Nanobody design against a Fusarium Yippee domain-containing protein

A tryptophan on a helix marks the site modelled here on the Yippee domain-containing protein of the Fusarium fujikuroi species complex. The site also takes in helical tyrosines and a proline-rich tail, and the binder is a nanobody. All structures and binding outcomes below are computed, not measured.

Target sequence: MCSIVTINFYCKRCGTYLGNTVEDRKCAAARLGGRNYHRRGPERRTETYRLKWTDCDDCQYEYSVYCDAIRSGISYPIPNPPFN

Starting nanobody: QVQLQESGGGSVQPGGSLTLSCAASGYTDDIYLDGWFRQAPGKENEGVAAILSGNGDATYADSVKGRFTISRDNAKDTVYLRMNSLKPEDTAIYYCASIDFDSGSRPPKTYWGQGTQVTVSS

Computed backbone of the complex, before any changes:
Amino acid sequence: MCSIVTINFYCKRCGTYLGNTVEDRKCAAARLGGRNYHRRGPERRTETYRLKWTDCDDCQYEYSVYCDAIRSGISYPIPNPPFN
Amino acid sequence: QVQLQESGGGSVQPGGSLTLSCAASGYTDDIYLDGWFRQAPGKENEGVAAILSGNGDATYADSVKGRFTISRDNAKDTVYLRMNSLKPEDTAIYYCASIDFDSGSRPPKTYWGQGTQVTVSS
Repeated sequence: MCSIVTINFYCKRCGTYLGNTVEDRKCAAARLGGRNYHRRGPERRTETYRLKWTDCDDCQYEYSVYCDAIRSGISYPIPNPPFN
Repeated sequence: QVQLQESGGGSVQPGGSLTLSCAASGYTDDIYLDGWFRQAPGKENEGVAAILSGNGDATYADSVKGRFTISRDNAKDTVYLRMNSLKPEDTAIYYCASIDFDSGSRPPKTYWGQGTQVTVSS
């Protein structure tokens, strides 16, 4: 069975949708070049992949907030170290 | 679990130099924001410098830019803070910290060292 597969990408850290790609996955009959290949058209399927936060705009923005705090010399959002 | 050990603190005269080291162990994720924070008597904790372990991006507090340099030895899992042109206002306890942005925790888990004293006085 031949398939058109939509692969959806989500951020591994925050779950935000990051887009998709579409793959045409050939079946054995299509690889062999048979005349009966795809009489009814391909099956449609969906798959999901999770990407690292460095590919996610929302997570990159959160990271930039930490960098801004460091540059400005403030502790927020970084918690204070424990004291004895 | 991540453990951090600072070294290199001490006393210097104004204009002097020190290099702090932060040896890390127990990393379980790929990308950490590793850095230095300091607290002087009667003041709030403030960021000094940080470096992202994945790509080496460095961020500096405006008050130390041009005088301090952060670097990382990936083979030793050790972060260095080279401090030049030290001033009395740099006197503080310096803490190494590691922020795990890869973790599932919200907010990200932050691991702290025990602190090392830096004193700059004439």

Numbering runs sequentially along each chain, not by an antibody scheme. At the start, the binder's CDR loops cover target W53, Y63 and Y66, while its framework meets the tail from I78 to F83. Each candidate mutates the template, meaning the best nanobody so far.

1. D102L, in CDR3, gives a predicted loss. The template's aspartate only grazes target W53, and the leucine candidate cannot be placed reliably on the target. So faint a contact does not explain the cost of trading a charge for a hydrocarbon.

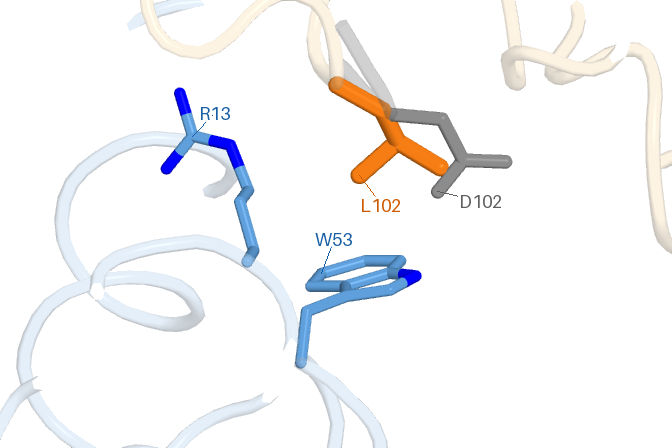
D102L beside target R13 and W53, with the old side chain gray, the new one orange and target residues blue. In every panel, a dashed line is a polar contact in that particular model; the discussion ignores those that don't recur across predictions.

2. I99V, in CDR3, leaves predicted binding about the same. One carbon shorter, the side chain rests on target I78 instead of Y66. Binder L33 picks up Y66, and other contacts form, but the salt bridge from binder D30 to target K52 is among those lost. These shifts may cancel out, and the template stays.

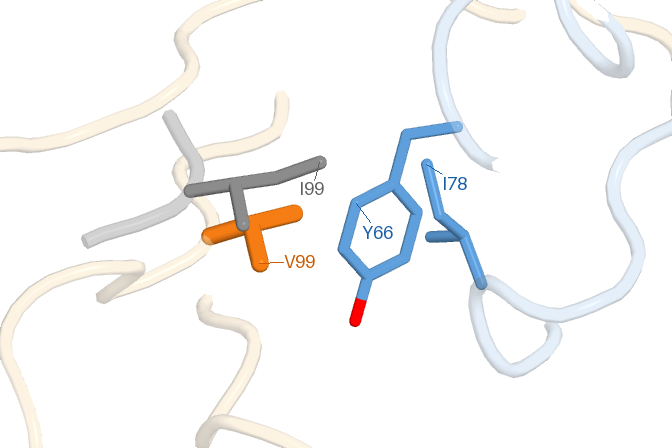
I99V with target Y66 and I78.

3. T59Y in CDR2 and R106Q in CDR3 together bring a large predicted loss. In the template, T59 lies against target C67 and I70, and R106 sits near the like charge of target R13. The candidate has no dependable bound model. Tyrosine may be too bulky against the helix, though neither mutation is tested alone.

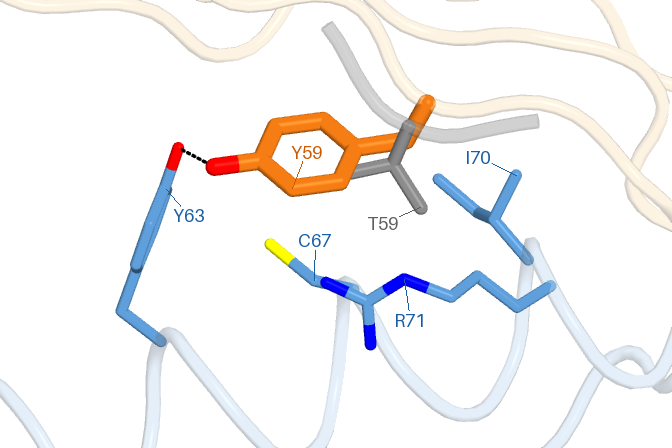
T59Y with target Y63, C67, I70 and R71.

4. Pairing F101I with S103Q, both in CDR3, produces a predicted loss. The F101 ring nestles among target W53, E62, Y63 and Y66, and its backbone hydrogen-bonds to target R13, whereas S103 has no lasting contact. The candidate's placement is uncertain. Removing the ring is the likelier cause, but the pair cannot establish that.

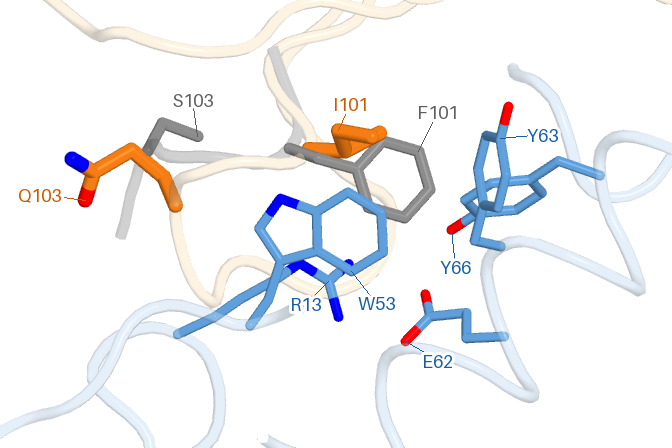
F101I and S103Q with target R13, W53, E62, Y63 and Y66.

5. The CDR3 mutations I99R and R106K lead to a large predicted loss. No convincing complex emerges. Lysine keeps the positive charge at 106, while arginine adds one where isoleucine lay against target Y66. Burying that charge would plausibly be costly.

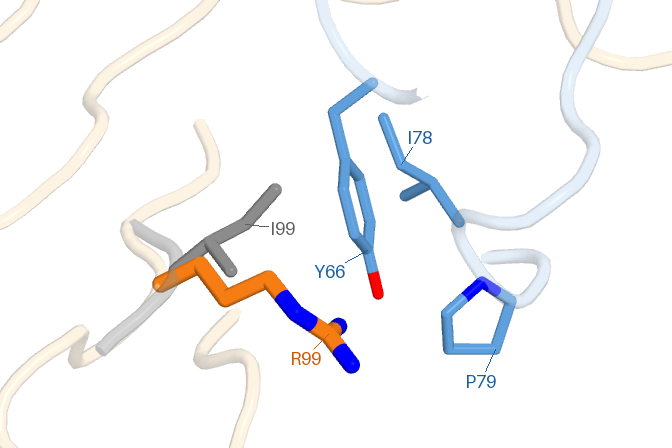
I99R laid onto the template's pose, with target Y66, I78 and P79.

6. With L52M in CDR2 and P107A in CDR3, the result is a predicted loss. Methionine keeps leucine's contact with target Y63 and also reaches W53, while alanine gives up proline's light touch on target Y66. Binder Q114 now meets target F83, and binder R106 moves clear of target R13. These mostly favorable-looking changes do not explain the result; perhaps the proline helps shape CDR3.

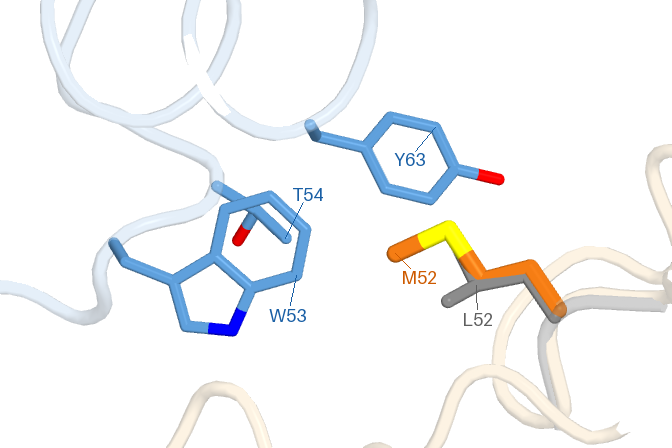
L52M with target W53, T54 and Y63.

7. I99F with R106K makes no appreciable predicted difference, and neither is kept. Phenylalanine retains the contact with target Y66 and adds P79, while lysine only brushes target R13 and E62. Candidate 5 also carries R106K, so its loss traces to arginine at 99, a position that seems to prefer a hydrophobic side chain.

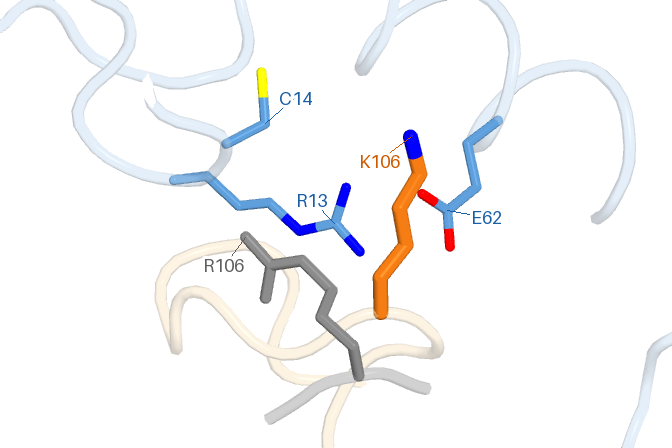
R106K with target R13, C14 and E62.

8. F101V alone causes a large predicted loss. The candidate finds no trustworthy binding arrangement. A small, branched valine presumably cannot span the space between target W53, Y63 and Y66 that the phenyl ring fills.

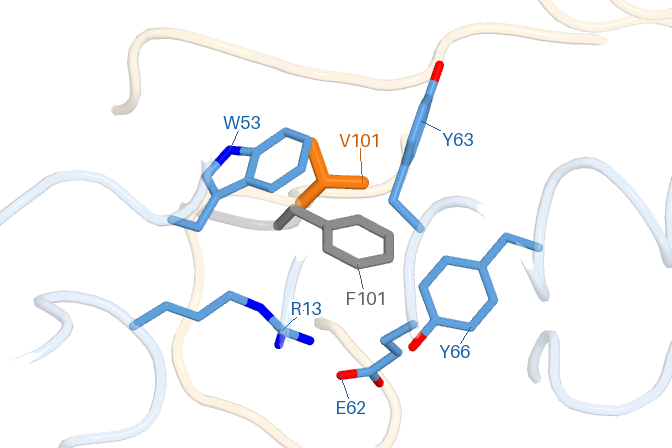
F101V with target R13, W53, E62, Y63 and Y66.

9. R106W comes out about level with the template in predicted binding and is not carried forward. Tryptophan removes the positive charge near target R13 and leans on target Y76. Meanwhile binder D30 loses its salt bridge to target K52, and binder F37 leaves target I70, which may offset any benefit.

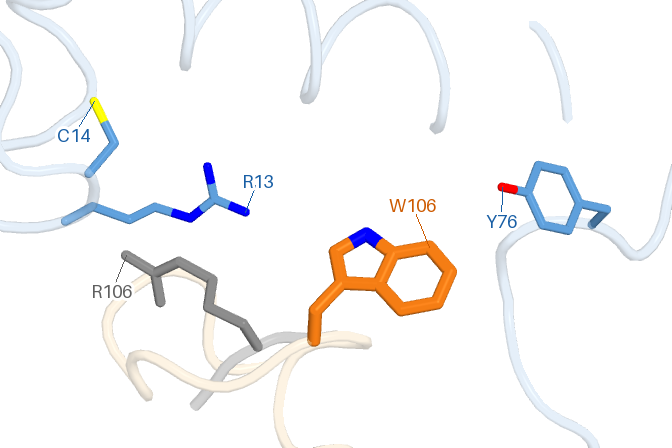
R106W with target R13, C14 and Y76.

10. For I99P, the outcome is a predicted loss. Isoleucine sits against target Y66, but the proline candidate has no well-defined pose. Since valine and phenylalanine are tolerated here, the trouble may be proline's constrained backbone and missing amide hydrogen near the base of CDR3.

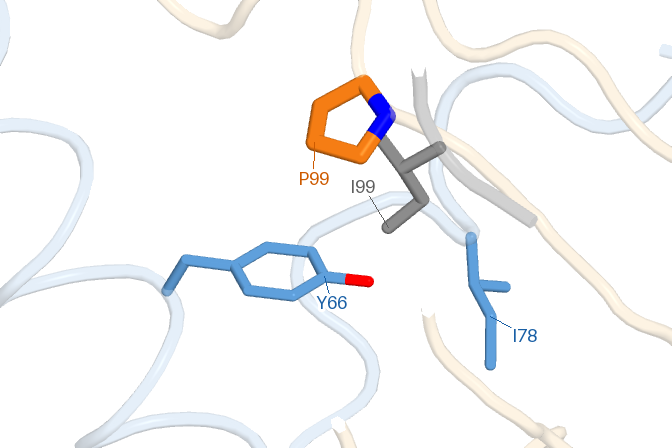
I99P with target Y66 and I78.

11. Combining I99K and R106E gives a large predicted loss. Glutamate at 106 could in principle attract target R13, but there is no reliable model to show it. Lysine puts a charge at the position facing target Y66, and the parallel with candidate 5 suggests that this is the main problem.

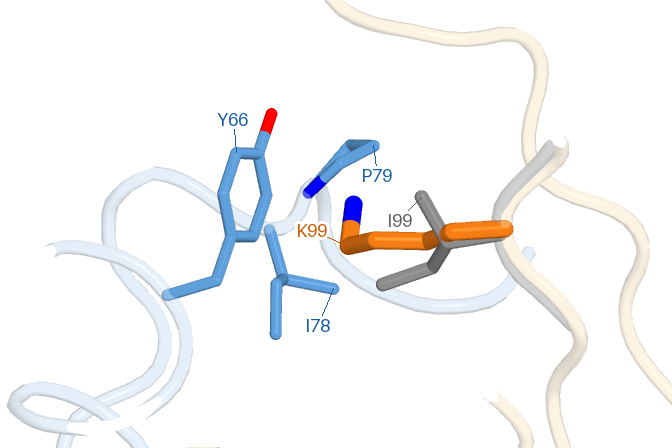
I99K laid onto the template's pose, with target Y66, I78 and P79.

12. I31D, in CDR1, gives a predicted gain. Where isoleucine simply rested on target W53, aspartate hydrogen-bonds to it and takes over the salt bridge to target K52 from binder D30. A carboxylate appears well suited to this spot, where a lysine amine and an indole NH are both on offer. Binder D57 also gains a hydrogen bond to target Y63, and binder F101 settles against target R13. D31 enters the template.

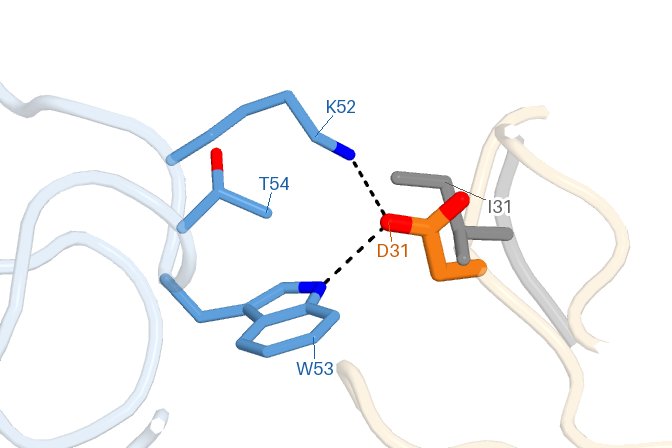
I31D with target K52, W53 and T54.

13. F101I, now alone and on the D31 template, yields a predicted loss. Isoleucine keeps the backbone hydrogen bond to target R13 and the contact with W53, but no longer packs against target R13, E62, Y63 or Y66. Binder D57 and I99 also lose hold of target Y63 and Y66, respectively. Hydrophobicity alone seems a poor substitute for the ring's breadth.

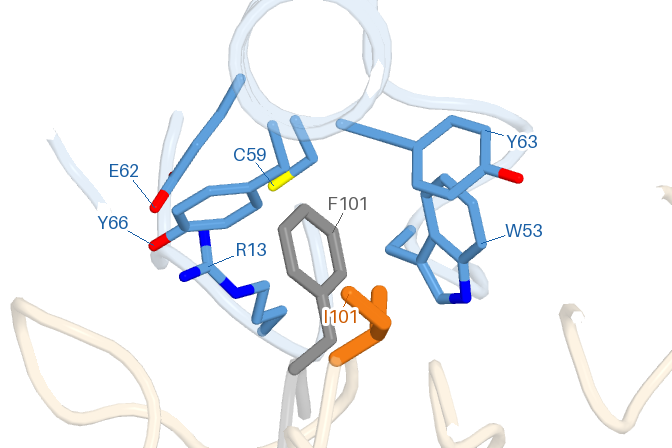
F101I with target R13, W53, C59, E62, Y63 and Y66.

14. F101E results in a large predicted loss. The candidate cannot be positioned with confidence. Glutamate removes the ring and would put a negative charge among the target's aromatics and near its E62, probably adding repulsion to the lost packing.

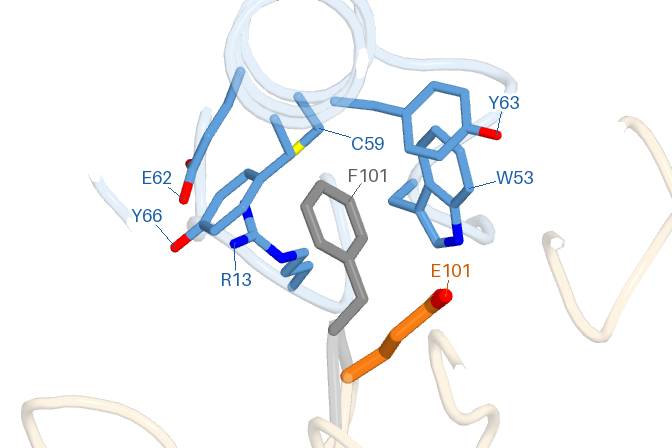
F101E laid onto the template's pose, with target R13, W53, C59, E62, Y63 and Y66.

15. T110G and Y111R, at the end of CDR3, together bring a predicted gain. Threonine only skimmed target P79 and tyrosine had no steady partner; both new residues lightly touch target I78. More changes elsewhere: binder L33 and F37 gain target Y76, F37 trades target I78 for S75, and binder N45 and Y95 leave target P81. The pair may let the target's tail sit differently against the framework, though their shares cannot be separated. Both join the template.

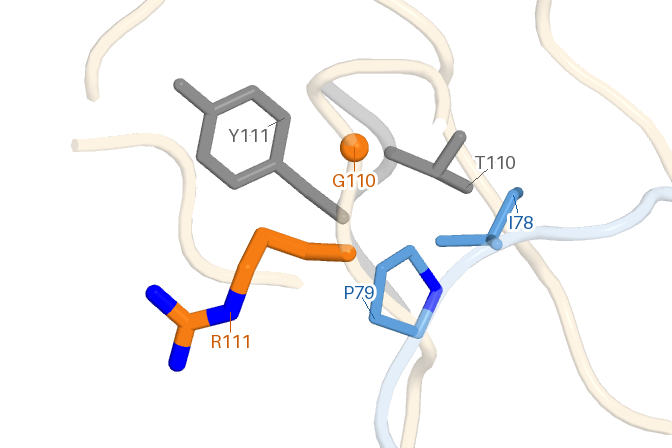
T110G and Y111R with target I78 and P79.

16. S103V, in CDR3, registers a predicted gain and is carried forward. Valine, like serine before it, makes only glancing contact with target R13, and no contact changes elsewhere. The interface offers no explanation for this result.

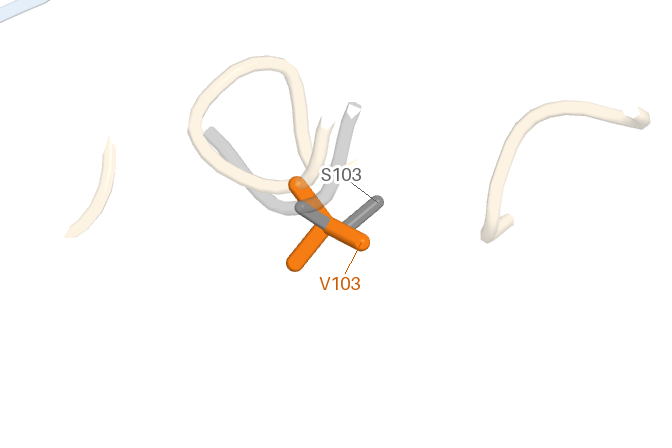
S103V, with no target residue close enough to be drawn.

17. F101Y with G110P amounts to a predicted loss. Tyrosine keeps most of the ring's packing, apart from target E62, and hydrogen-bonds to the backbone of target C59 and Y63. Proline presses on target I78 and P79, where glycine hardly reached. Some other contacts return, including binder F37 on target I78, but binder L33 and F37 lose target Y76, and binder N45 loses a hydrogen bond to target S75. Disturbing the tail may outweigh the additions, although either mutation could be responsible.

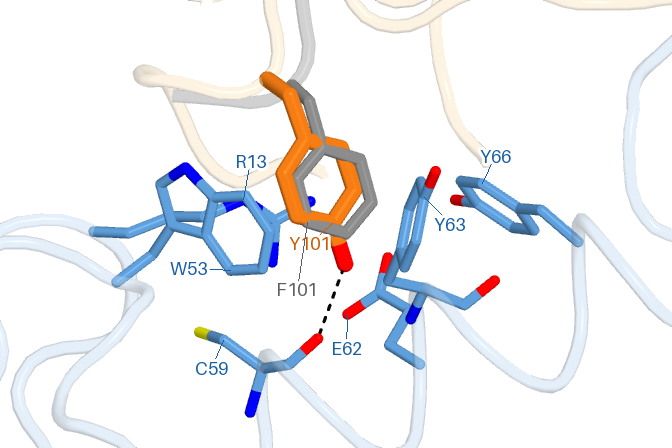
F101Y with target R13, W53, C59, E62, Y63 and Y66.

18. L33P in CDR1 and P108Q in CDR3 produce a large predicted loss. In the template, L33 touches target Y63, Y66 and Y76, and P108 lies against target P77. The candidate has no credible bound pose. Proline could distort the backbone at 33 and glutamine could loosen CDR3, but the two effects are not isolated.

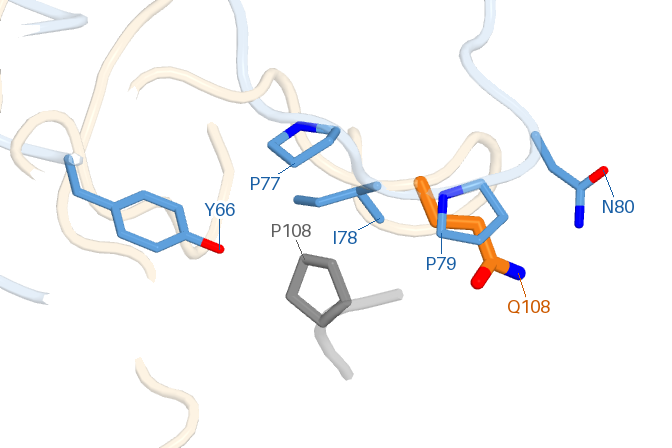
P108Q laid onto the template's pose, with target Y66, P77, I78, P79 and N80.

The best design is candidate 16, which carries I31D, S103V, T110G and Y111R. It shows a large predicted gain over the starting nanobody, and its interface is modelled with confidence.

Final nanobody: QVQLQESGGGSVQPGGSLTLSCAASGYTDDDYLDGWFRQAPGKENEGVAAILSGNGDATYADSVKGRFTISRDNAKDTVYLRMNSLKPEDTAIYYCASIDFDVGSRPPKGRWGQGTQVTVSS

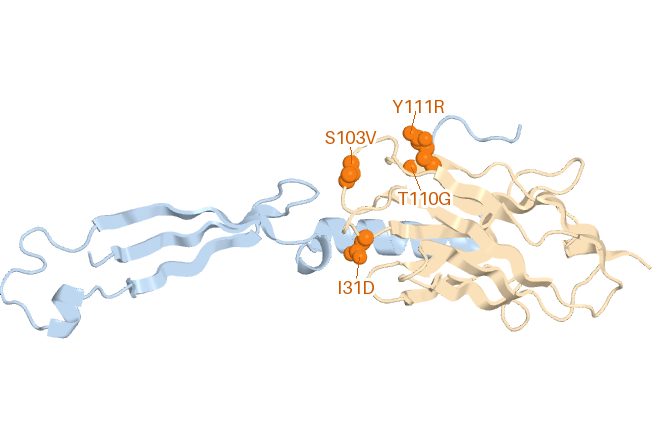
The whole final complex, with the target pale blue, the binder pale orange and side chains that differ from the start as orange spheres.

Against this target, the predictions favor a hydrophobic center with an acidic edge. At the center, binder F101 fits among target W53, Y63 and Y66. Isoleucine, valine and glutamate all do worse there, and tyrosine is seen only within a losing pair. Binder L33 and I99 extend the packing to target Y76, and position 99 also accepts valine or, alongside R106K, phenylalanine. At the edge, aspartate is favored over isoleucine at binder position 31, where it engages target K52 and W53. Binder D102 has the same partners in the final model, and its earlier replacement by leucine is a predicted loss.

The target's tail lies along the nanobody framework, notably F37, Y95 and W112, none of which is tested by mutation. The predictions favor binder G110 and R111 as a pair, and V103, although all three hardly touch the target. Binder position 106 appears permissive, accepting lysine or tryptophan. The predictions argue against losing the ring at 101 and against positive charge or proline at 99. More tentatively, because the evidence comes from paired mutations, they also disfavor a bulky residue at binder position 59, proline at 33 and removal of the CDR3 prolines at 107 and 108.